Interviewer: How does an antibody grip a surface crowded with charged side chains that water already solvates well? That is the problem posed by this bacterial enzyme of the catechol 2,3-dioxygenase-like lactoylglutathione lyase family.

The target sequence is: MAMRRSFPTVLSDRLPETRDFYVDLLGFEVAFDSDWYVALRRSDRDAEHELALWAVGHELVPPPYRADPGGVILTFLVDDVDAVHAEARRLRIPVVAPPRDLFHGRRQMLVTDPNGMLVEVSSPSTPSPAFAAEIRRRGRAPETTG

The starting antibody Fv is: VH: QVQLQESGPGLVKPSETLSLTCTVSGFSITDYAIHWVRQAPGKGLEWLGVIYGEGDSYYNTPFTSRLTISVDTSKNQFSLKLSSVTAADTAVYYCARQSFSWLDHWGQGTLVTVSS VL: EIVLTQSPDFQSVTPKEKVTITCRASQSLGMKFHWYQQKPDQSPKLLIKHIFVLMSGIPSRFSGSGSGTDFTLTINSLEAEDAATYYCQQFLSDVWTFGQGTKLEIK

This is the structural model for those sequences.
Amino acid sequence: MAMRRSFPTVLSDRLPETRDFYVDLLGFEVAFDSDWYVALRRSDRDAEHELALWAVGHELVPPPYRADPGGVILTFLVDDVDAVHAEARRLRIPVVAPPRDLFHGRRQMLVTDPNGMLVEVSSPSTPSPAFAAEIRRRGRAPETTG
Amino acid sequence: QVQLQESGPGLVKPSETLSLTCTVSGFSITDYAIHWVRQAPGKGLEWLGVIYGEGDSYYNTPFTSRLTISVDTSKNQFSLKLSSVTAADTAVYYCARQSFSWLDHWGQGTLVTVSS
Amino acid sequence: EIVLTQSPDFQSVTPKEKVTITCRASQSLGMKFHWYQQKPDQSPKLLIKHIFVLMSGIPSRFSGSGSGTDFTLTINSLEAEDAATYYCQQFLSDVWTFGQGTKLEIK
């Protein structure tokens, strides 16, 4: 059995605003738009990216799950997070945390979408020396250490 | 209810400064950017500039030496000053609110005529 | 700088006709492209955002299409109330640009 596609579906009581957020900030295109379901796609030369939005009160969402999601960060790895940050400021999108280099090799920005969903936009950065050394140690050949 | 209302003098003499005010209500002006757009009689829309809630402003290139856009948050007001006006500056002037990459609410516009 | 050039500048039209208005950009654009309608003696009103997404309350006879440098606004069965001037608009960095406008009048 093969997995054909995977993508998150964001539940929202403000679909138009949520659609507009992902289109303007992250360059998604609207592949399908309706009053209860939106399909967003972004095609880059070598990759397809997908995001879906559902009306949170729609009958296809079982009642116990018609609530704000928790414990999820939507992560978008981009070539230049500083460019996305400048765009967020021009679009007047609130920035929770401006871009900074994290120890594990990501330059990370955090924003929220219109539903309060935490969104990470990151680009590559140099890991800290301590973290890089830890990663190398896992492949280290046995040797005398004293 | 989101509302924007332009006000100012209807007539300005050549070489003087055109001053306009946009009074807003129904939203927090620190959360939104406000644009100024003008339209000469029988002509199209011309973007003049924008001011963001923190006071940063950006102007269309032909106006960088003559245009100042400012905000007074205590009065819910935005202001436009255009110096050294000529008859070419005769237009209806609009203020408009930015949402993402478009202008979702516009004032009714105010006509300013530059004439001796 | 980005220039938006609309065509035609003016068109006299008959009710029930299909009307097509074009907007050409001087460089490739993404999704930050929108259409406005301005009826006589009124302020502009956002009609279509993101190339083809109709604003709430806009009749389905309106549609938008295009990508890159070429964009089109279509009215499939013109109504008398659609007599107006139509503007395209783009946003790139801190620069906002409008097309010069296309005026539609009813014959």

Designer: Every structure and binding effect we discuss comes from computation, not measurement. Numbering runs sequentially along each chain, and residues called heavy or light belong to the antibody.

Interviewer: The start has no reliable pose, so the partners of light His50, in CDR-L2, are unknown. What is the verdict on H50V: tighter, looser or the same?

Designer: Looser, by prediction. This candidate cannot be placed reliably either, so contacts offer no explanation.

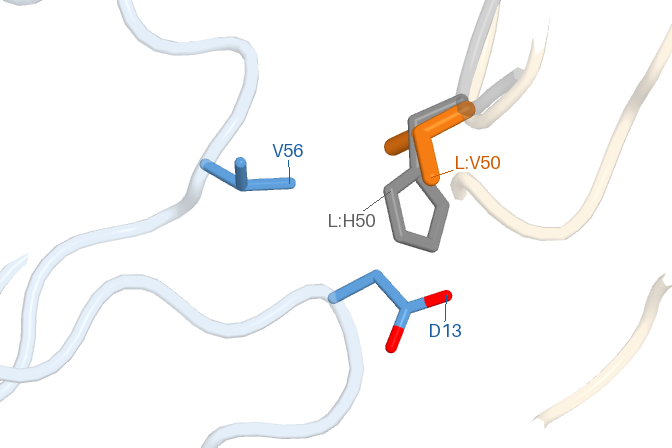
Light H50V near target Asp13 and Val56, with the old binder laid onto the new pose; old side chains are gray, new ones orange and target residues blue. Here and below, any dashes link polar atoms that lie close in one sampled model; the description keeps to bonds found in a majority of the models.

Interviewer: Heavy Phe100, in CDR-H3, likewise has no assignable contacts. Does F100W bind less or more avidly than the start?

Designer: Less avidly, as modelled. The pose remains too uncertain to say why, and the start stays the incumbent.

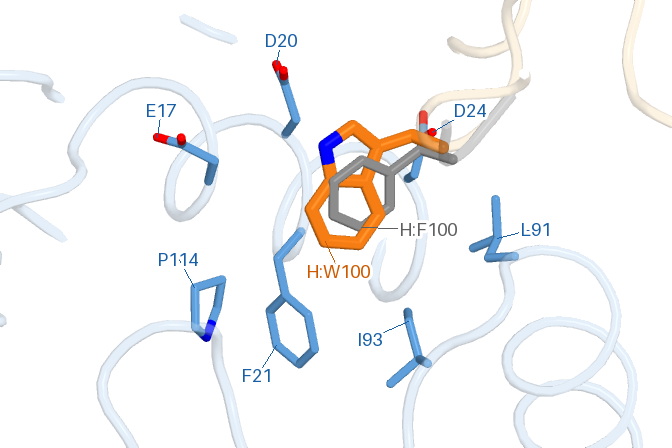
Heavy F100W with target Glu17, Asp20, Phe21, Asp24 and Ile93.

Interviewer: Take heavy W102Y + light D94E, in CDR-H3 and CDR-L3, again without known partners. Would the complex be more or less stable?

Designer: Far more stable, computationally, and this becomes the incumbent. Heavy Tyr102 lies against target Asp20 and hydrogen-bonds to it, while light Glu94 forms a salt bridge with target Arg90. The new hydroxyl and the longer acidic side chain may both help, but neither substitution is tested alone.

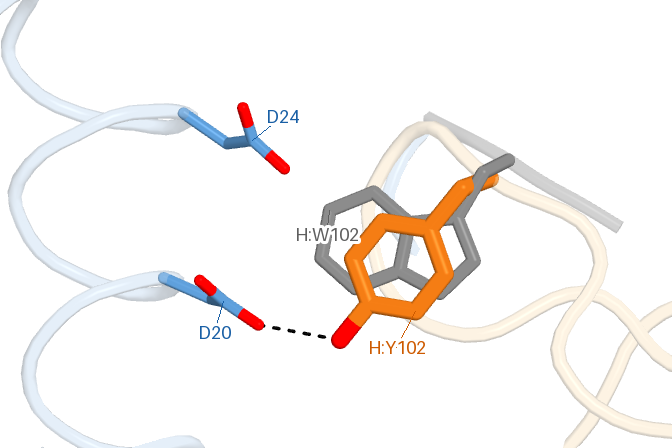
Heavy W102Y with target Asp20 and Asp24.

Interviewer: Heavy Tyr52, in CDR-H2, rests against target Arg92, and light Phe91, in CDR-L3, against target Arg90 and Leu91. Would binding suffer with heavy Y52D + light F91G?

Designer: No, it is predicted to hold steady, so the incumbent stays. Heavy Asp52 makes a salt bridge to target Arg92 as heavy Glu54 loses its own, and the backbones of light Gly91 and Leu92 hydrogen-bond to target Arg90. Gains and losses may cancel.

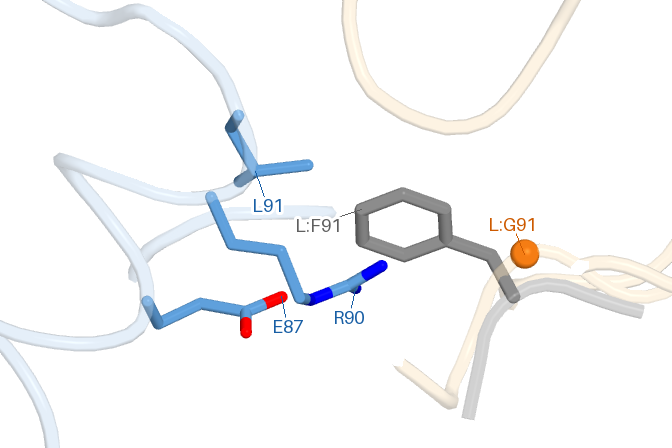
Light F91G with target Glu87, Arg90 and Leu91.

Interviewer: Light Phe91 therefore still meets target Arg90 and Leu91. Does binding rise after F91N?

Designer: No, computed binding stays flat, and Phe is retained. The asparagine only grazes target Glu87, but heavy Tyr52 now reaches target Arg90 and heavy Asp56 pairs with target Arg89, perhaps making up for the missing ring.

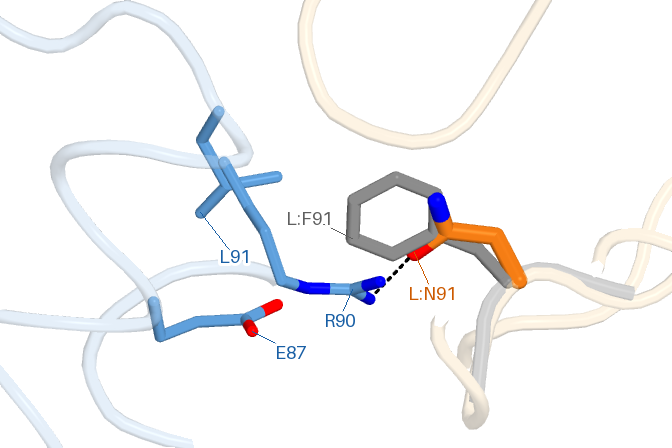
Light F91N with target Glu87, Arg90 and Leu91.

Interviewer: Light Met31, in CDR-L1, lies across target Val23 and Glu29. If we swap in M31P, does the antibody hold on any differently?

Designer: Yes, it loses much of its predicted hold. Proline keeps the Val23 contact but misses Glu29, although light Val53 settles against target Arg19. Proline probably lacks methionine's reach, and its constrained backbone may also distort the loop.

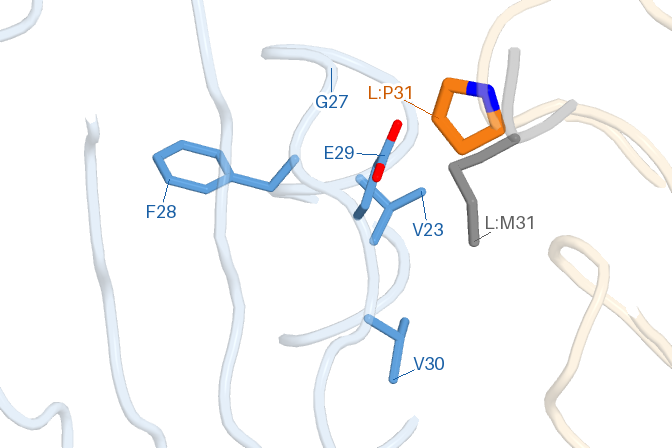
Light M31P with target Val23, Phe28, Glu29 and Val30.

Interviewer: Light Val53, in CDR-L2, only skims target Arg19, Val30 and Asp33. Your verdict on V53L?

Designer: Tighter in the model, making this the new incumbent. Leucine presses against target Arg19 and Asp33, and heavy Asp56 gains a salt bridge to target Arg89. The extra carbon plausibly closes a gap that valine leaves open.

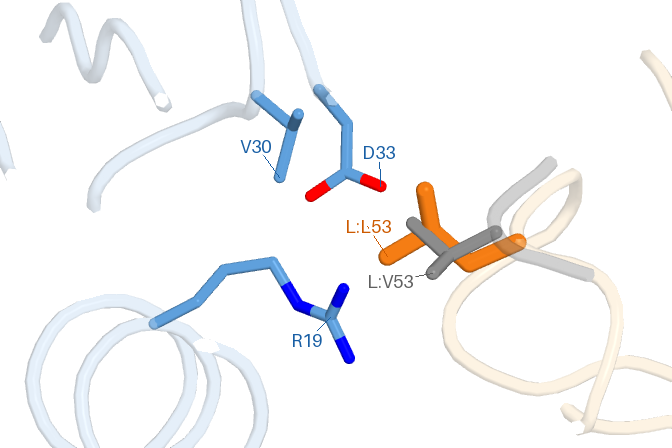
Light V53L with target Arg19, Val30 and Asp33.

Interviewer: Light Lys32, in CDR-L1, lies along target Asp24, hydrogen-bonds to its backbone and forms a salt bridge with target Glu87. Does K32N bind less or more avidly than the incumbent?

Designer: Far less avidly, by prediction, and the pose is no longer trustworthy. A short, neutral amide presumably cannot tie those parts of the target together as lysine does.

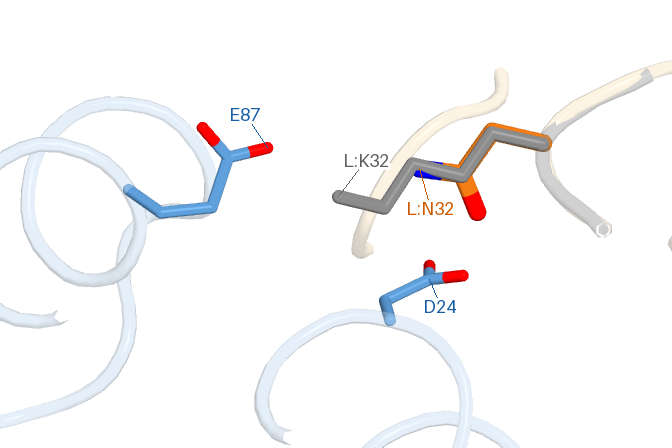
Light K32N with target Asp24 and Glu87.

Interviewer: Heavy Gly53, in CDR-H2, hardly reaches target Arg92, while light Phe52, in CDR-L2, covers target Val30. With heavy G53M + light F52Y, is the complex more or less stable?

Designer: About equally stable, as computed, so neither is kept. Methionine remains marginal to Arg92. Tyrosine still covers Val30 and adds a hydrogen bond to its backbone, while heavy Thr30 loses a backbone bond to target Arg92. The new bond may do little more than replace one to water.

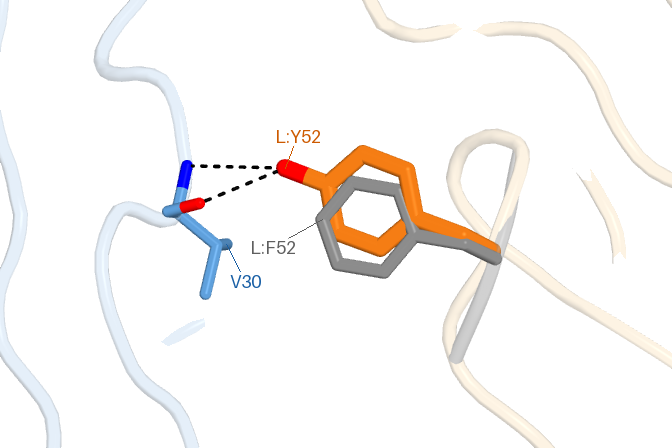
Light F52Y with target Val30.

Interviewer: Heavy Tyr32, in CDR-H1, just brushes target Arg92. Would binding suffer with Y32W?

Designer: No, it is expected to hold steady, leaving the incumbent in place. Tryptophan finds no lasting partner, which suggests a peripheral position. Backbone hydrogen bonds from heavy Thr30 to target Arg92 and light Phe91 to target Arg90 disappear at little apparent cost.

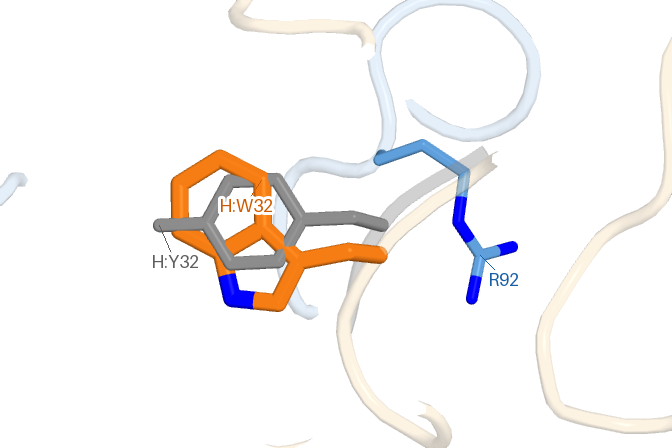
Heavy Y32W with target Arg92.

Interviewer: In the incumbent, heavy Phe100 nestles among target Glu17, Asp20, Phe21, Asp24 and Ile93. Does binding rise after F100Y?

Designer: No, modelled binding stays flat, and Phe remains. Tyrosine keeps those neighbours and hydrogen-bonds to the Glu17 backbone, while heavy Asp56 loses its bridge to target Arg89. The shared ring seems to do most of the work.

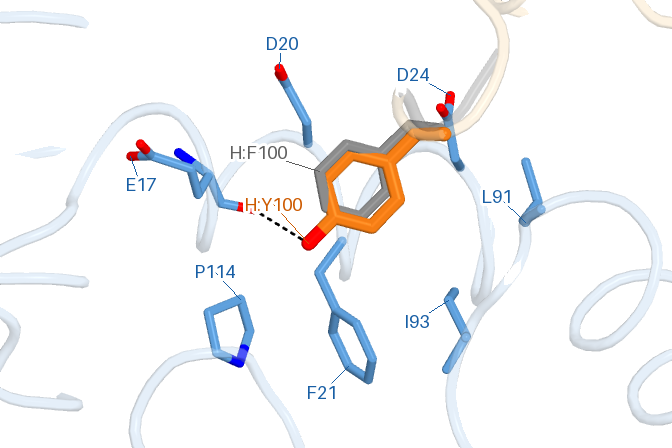
Heavy F100Y with target Glu17, Asp20, Phe21, Asp24 and Ile93.

Interviewer: Light Phe91 currently contacts target Arg90 and Leu91, with a backbone hydrogen bond to that arginine. Does F91G alone change the antibody's hold?

Designer: Not really; the prediction is much as before, so it is not adopted. Glycine scarcely meets Arg90 and heavy Phe100 slips off target Ile93, but heavy Tyr52 moves against Arg90. The interface appears able to adjust around this position.

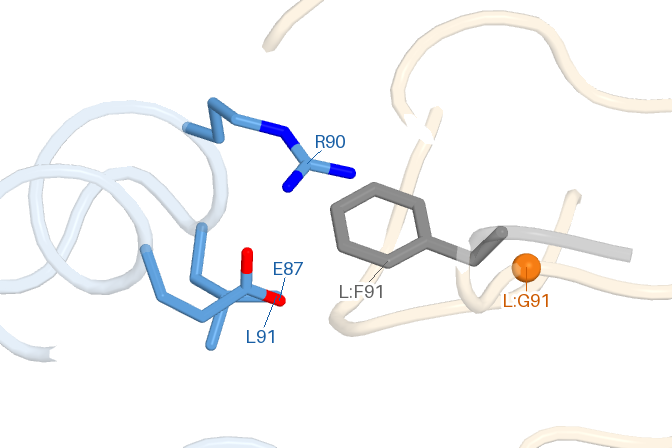
Light F91G with target Glu87, Arg90 and Leu91.

Interviewer: Return to light Lys32, which links target Asp24 and Glu87. Is K32M tighter, looser or the same?

Designer: Much looser, by prediction. Methionine still leans on Asp24 but makes neither the hydrogen bond nor the salt bridge, and heavy Phe100 loses touch with target Ile93. Taken with K32N, this suggests that the charged tip matters and length alone is insufficient.

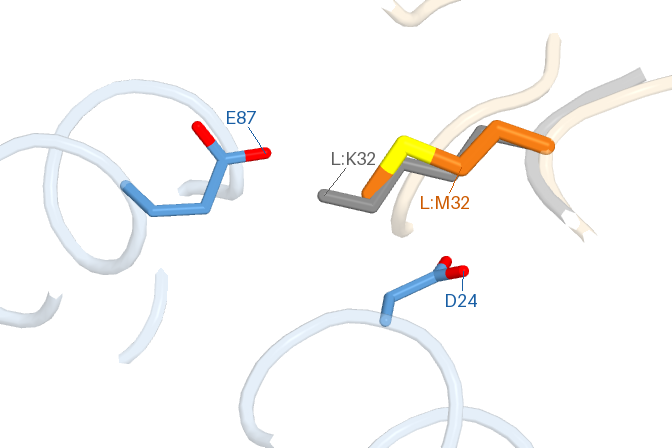
Light K32M with target Asp24 and Glu87.

Interviewer: Heavy Tyr52 still rests against target Arg92. Does Y52D on its own bind less or more avidly?

Designer: More avidly, as modelled, and it becomes the incumbent. Heavy Asp52 and Asp56 both gain salt bridges to Arg92, and light Glu94 settles against target Arg90. Heavy Glu54 gives up its bridge, and heavy Thr30 and light Phe91 their backbone bonds. Closely placed acids probably suit this arginine better than a ring does. The earlier pairing with light F91G was neutral, as was F91G alone, so the benefit seems to depend on context in a way the contacts do not settle.

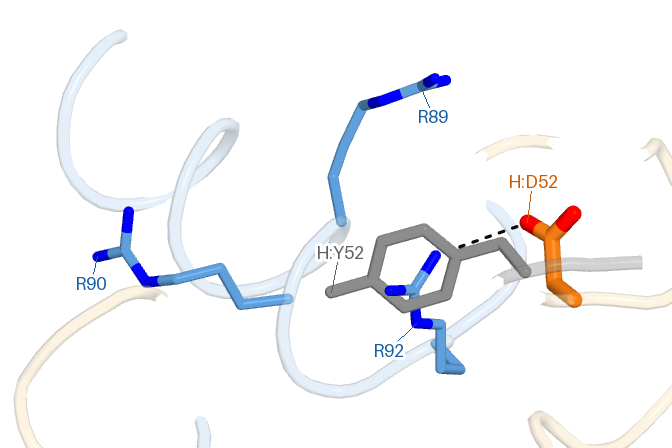
Heavy Y52D with target Arg89, Arg90 and Arg92.

Interviewer: Heavy Phe100 remains among target Glu17, Asp20, Phe21, Asp24 and Ile93. If F100N goes in, is the complex more or less stable?

Designer: Far less stable, computationally. Asparagine only grazes target Glu17 and Leu91. Target Asp24 also loses its hydrogen bond from the heavy Ser101 backbone and its packing with light His50. A small polar residue probably leaves the hollow unfilled and loosens its neighbours.

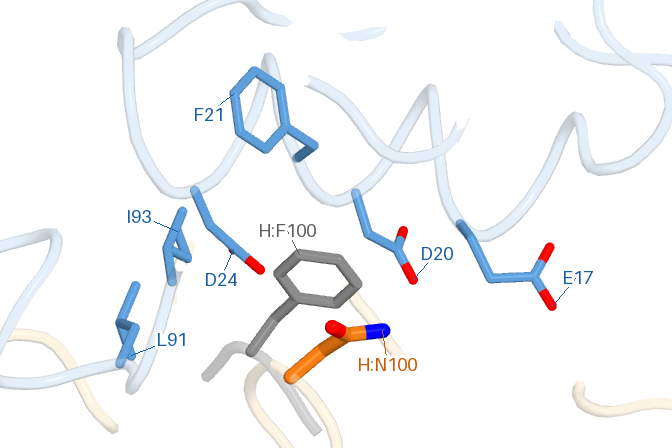
Heavy F100N with target Glu17, Asp20, Phe21, Asp24, Leu91 and Ile93.

Interviewer: Which candidate ranks highest overall?

Designer: The one carrying heavy Y52D + W102Y and light V53L + D94E. Its predicted binding is far better than the start's, and its interface is modelled with confidence.

Its sequence is: VH: QVQLQESGPGLVKPSETLSLTCTVSGFSITDYAIHWVRQAPGKGLEWLGVIDGEGDSYYNTPFTSRLTISVDTSKNQFSLKLSSVTAADTAVYYCARQSFSYLDHWGQGTLVTVSS VL: EIVLTQSPDFQSVTPKEKVTITCRASQSLGMKFHWYQQKPDQSPKLLIKHIFLLMSGIPSRFSGSGSGTDFTLTINSLEAEDAATYYCQQFLSEVWTFGQGTKLEIK

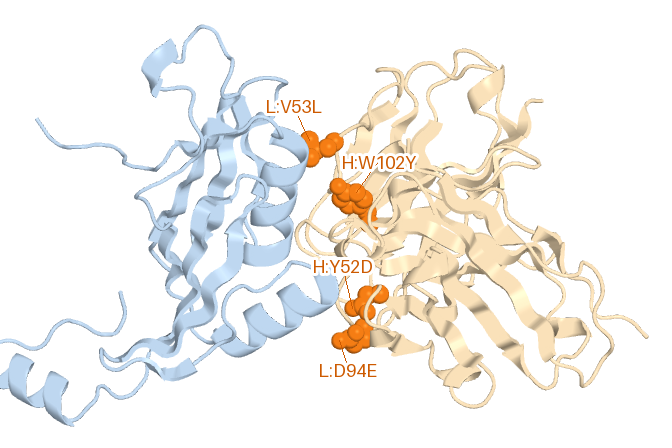
The whole final complex, with the target pale blue, the antibody pale orange and side chains that differ from the start as orange spheres.

Interviewer: What does this target want from a binder?

Designer: The predictions favor a phenylalanine or tyrosine ring at heavy 100, against target Phe21 and Ile93, lysine at light 32, spanning target Asp24 and Glu87, and flexible methionine at light 31. Around these, they favor light His50 hydrogen-bonding to target Asp20 and Asp24, leucine at light 53 for reach, and aspartate at heavy 52 facing target Arg92. Heavy Tyr102 and light Glu94 are supported as a pair.

Light 91 and heavy 32 tolerate the substitutions tried, and an added hydrogen bond does not guarantee a predicted gain. The models argue against removing the charge at light 32, proline at light 31 and asparagine at heavy 100. With less certainty, because those poses are unreliable, they also disfavor valine at light 50 and tryptophan at heavy 100.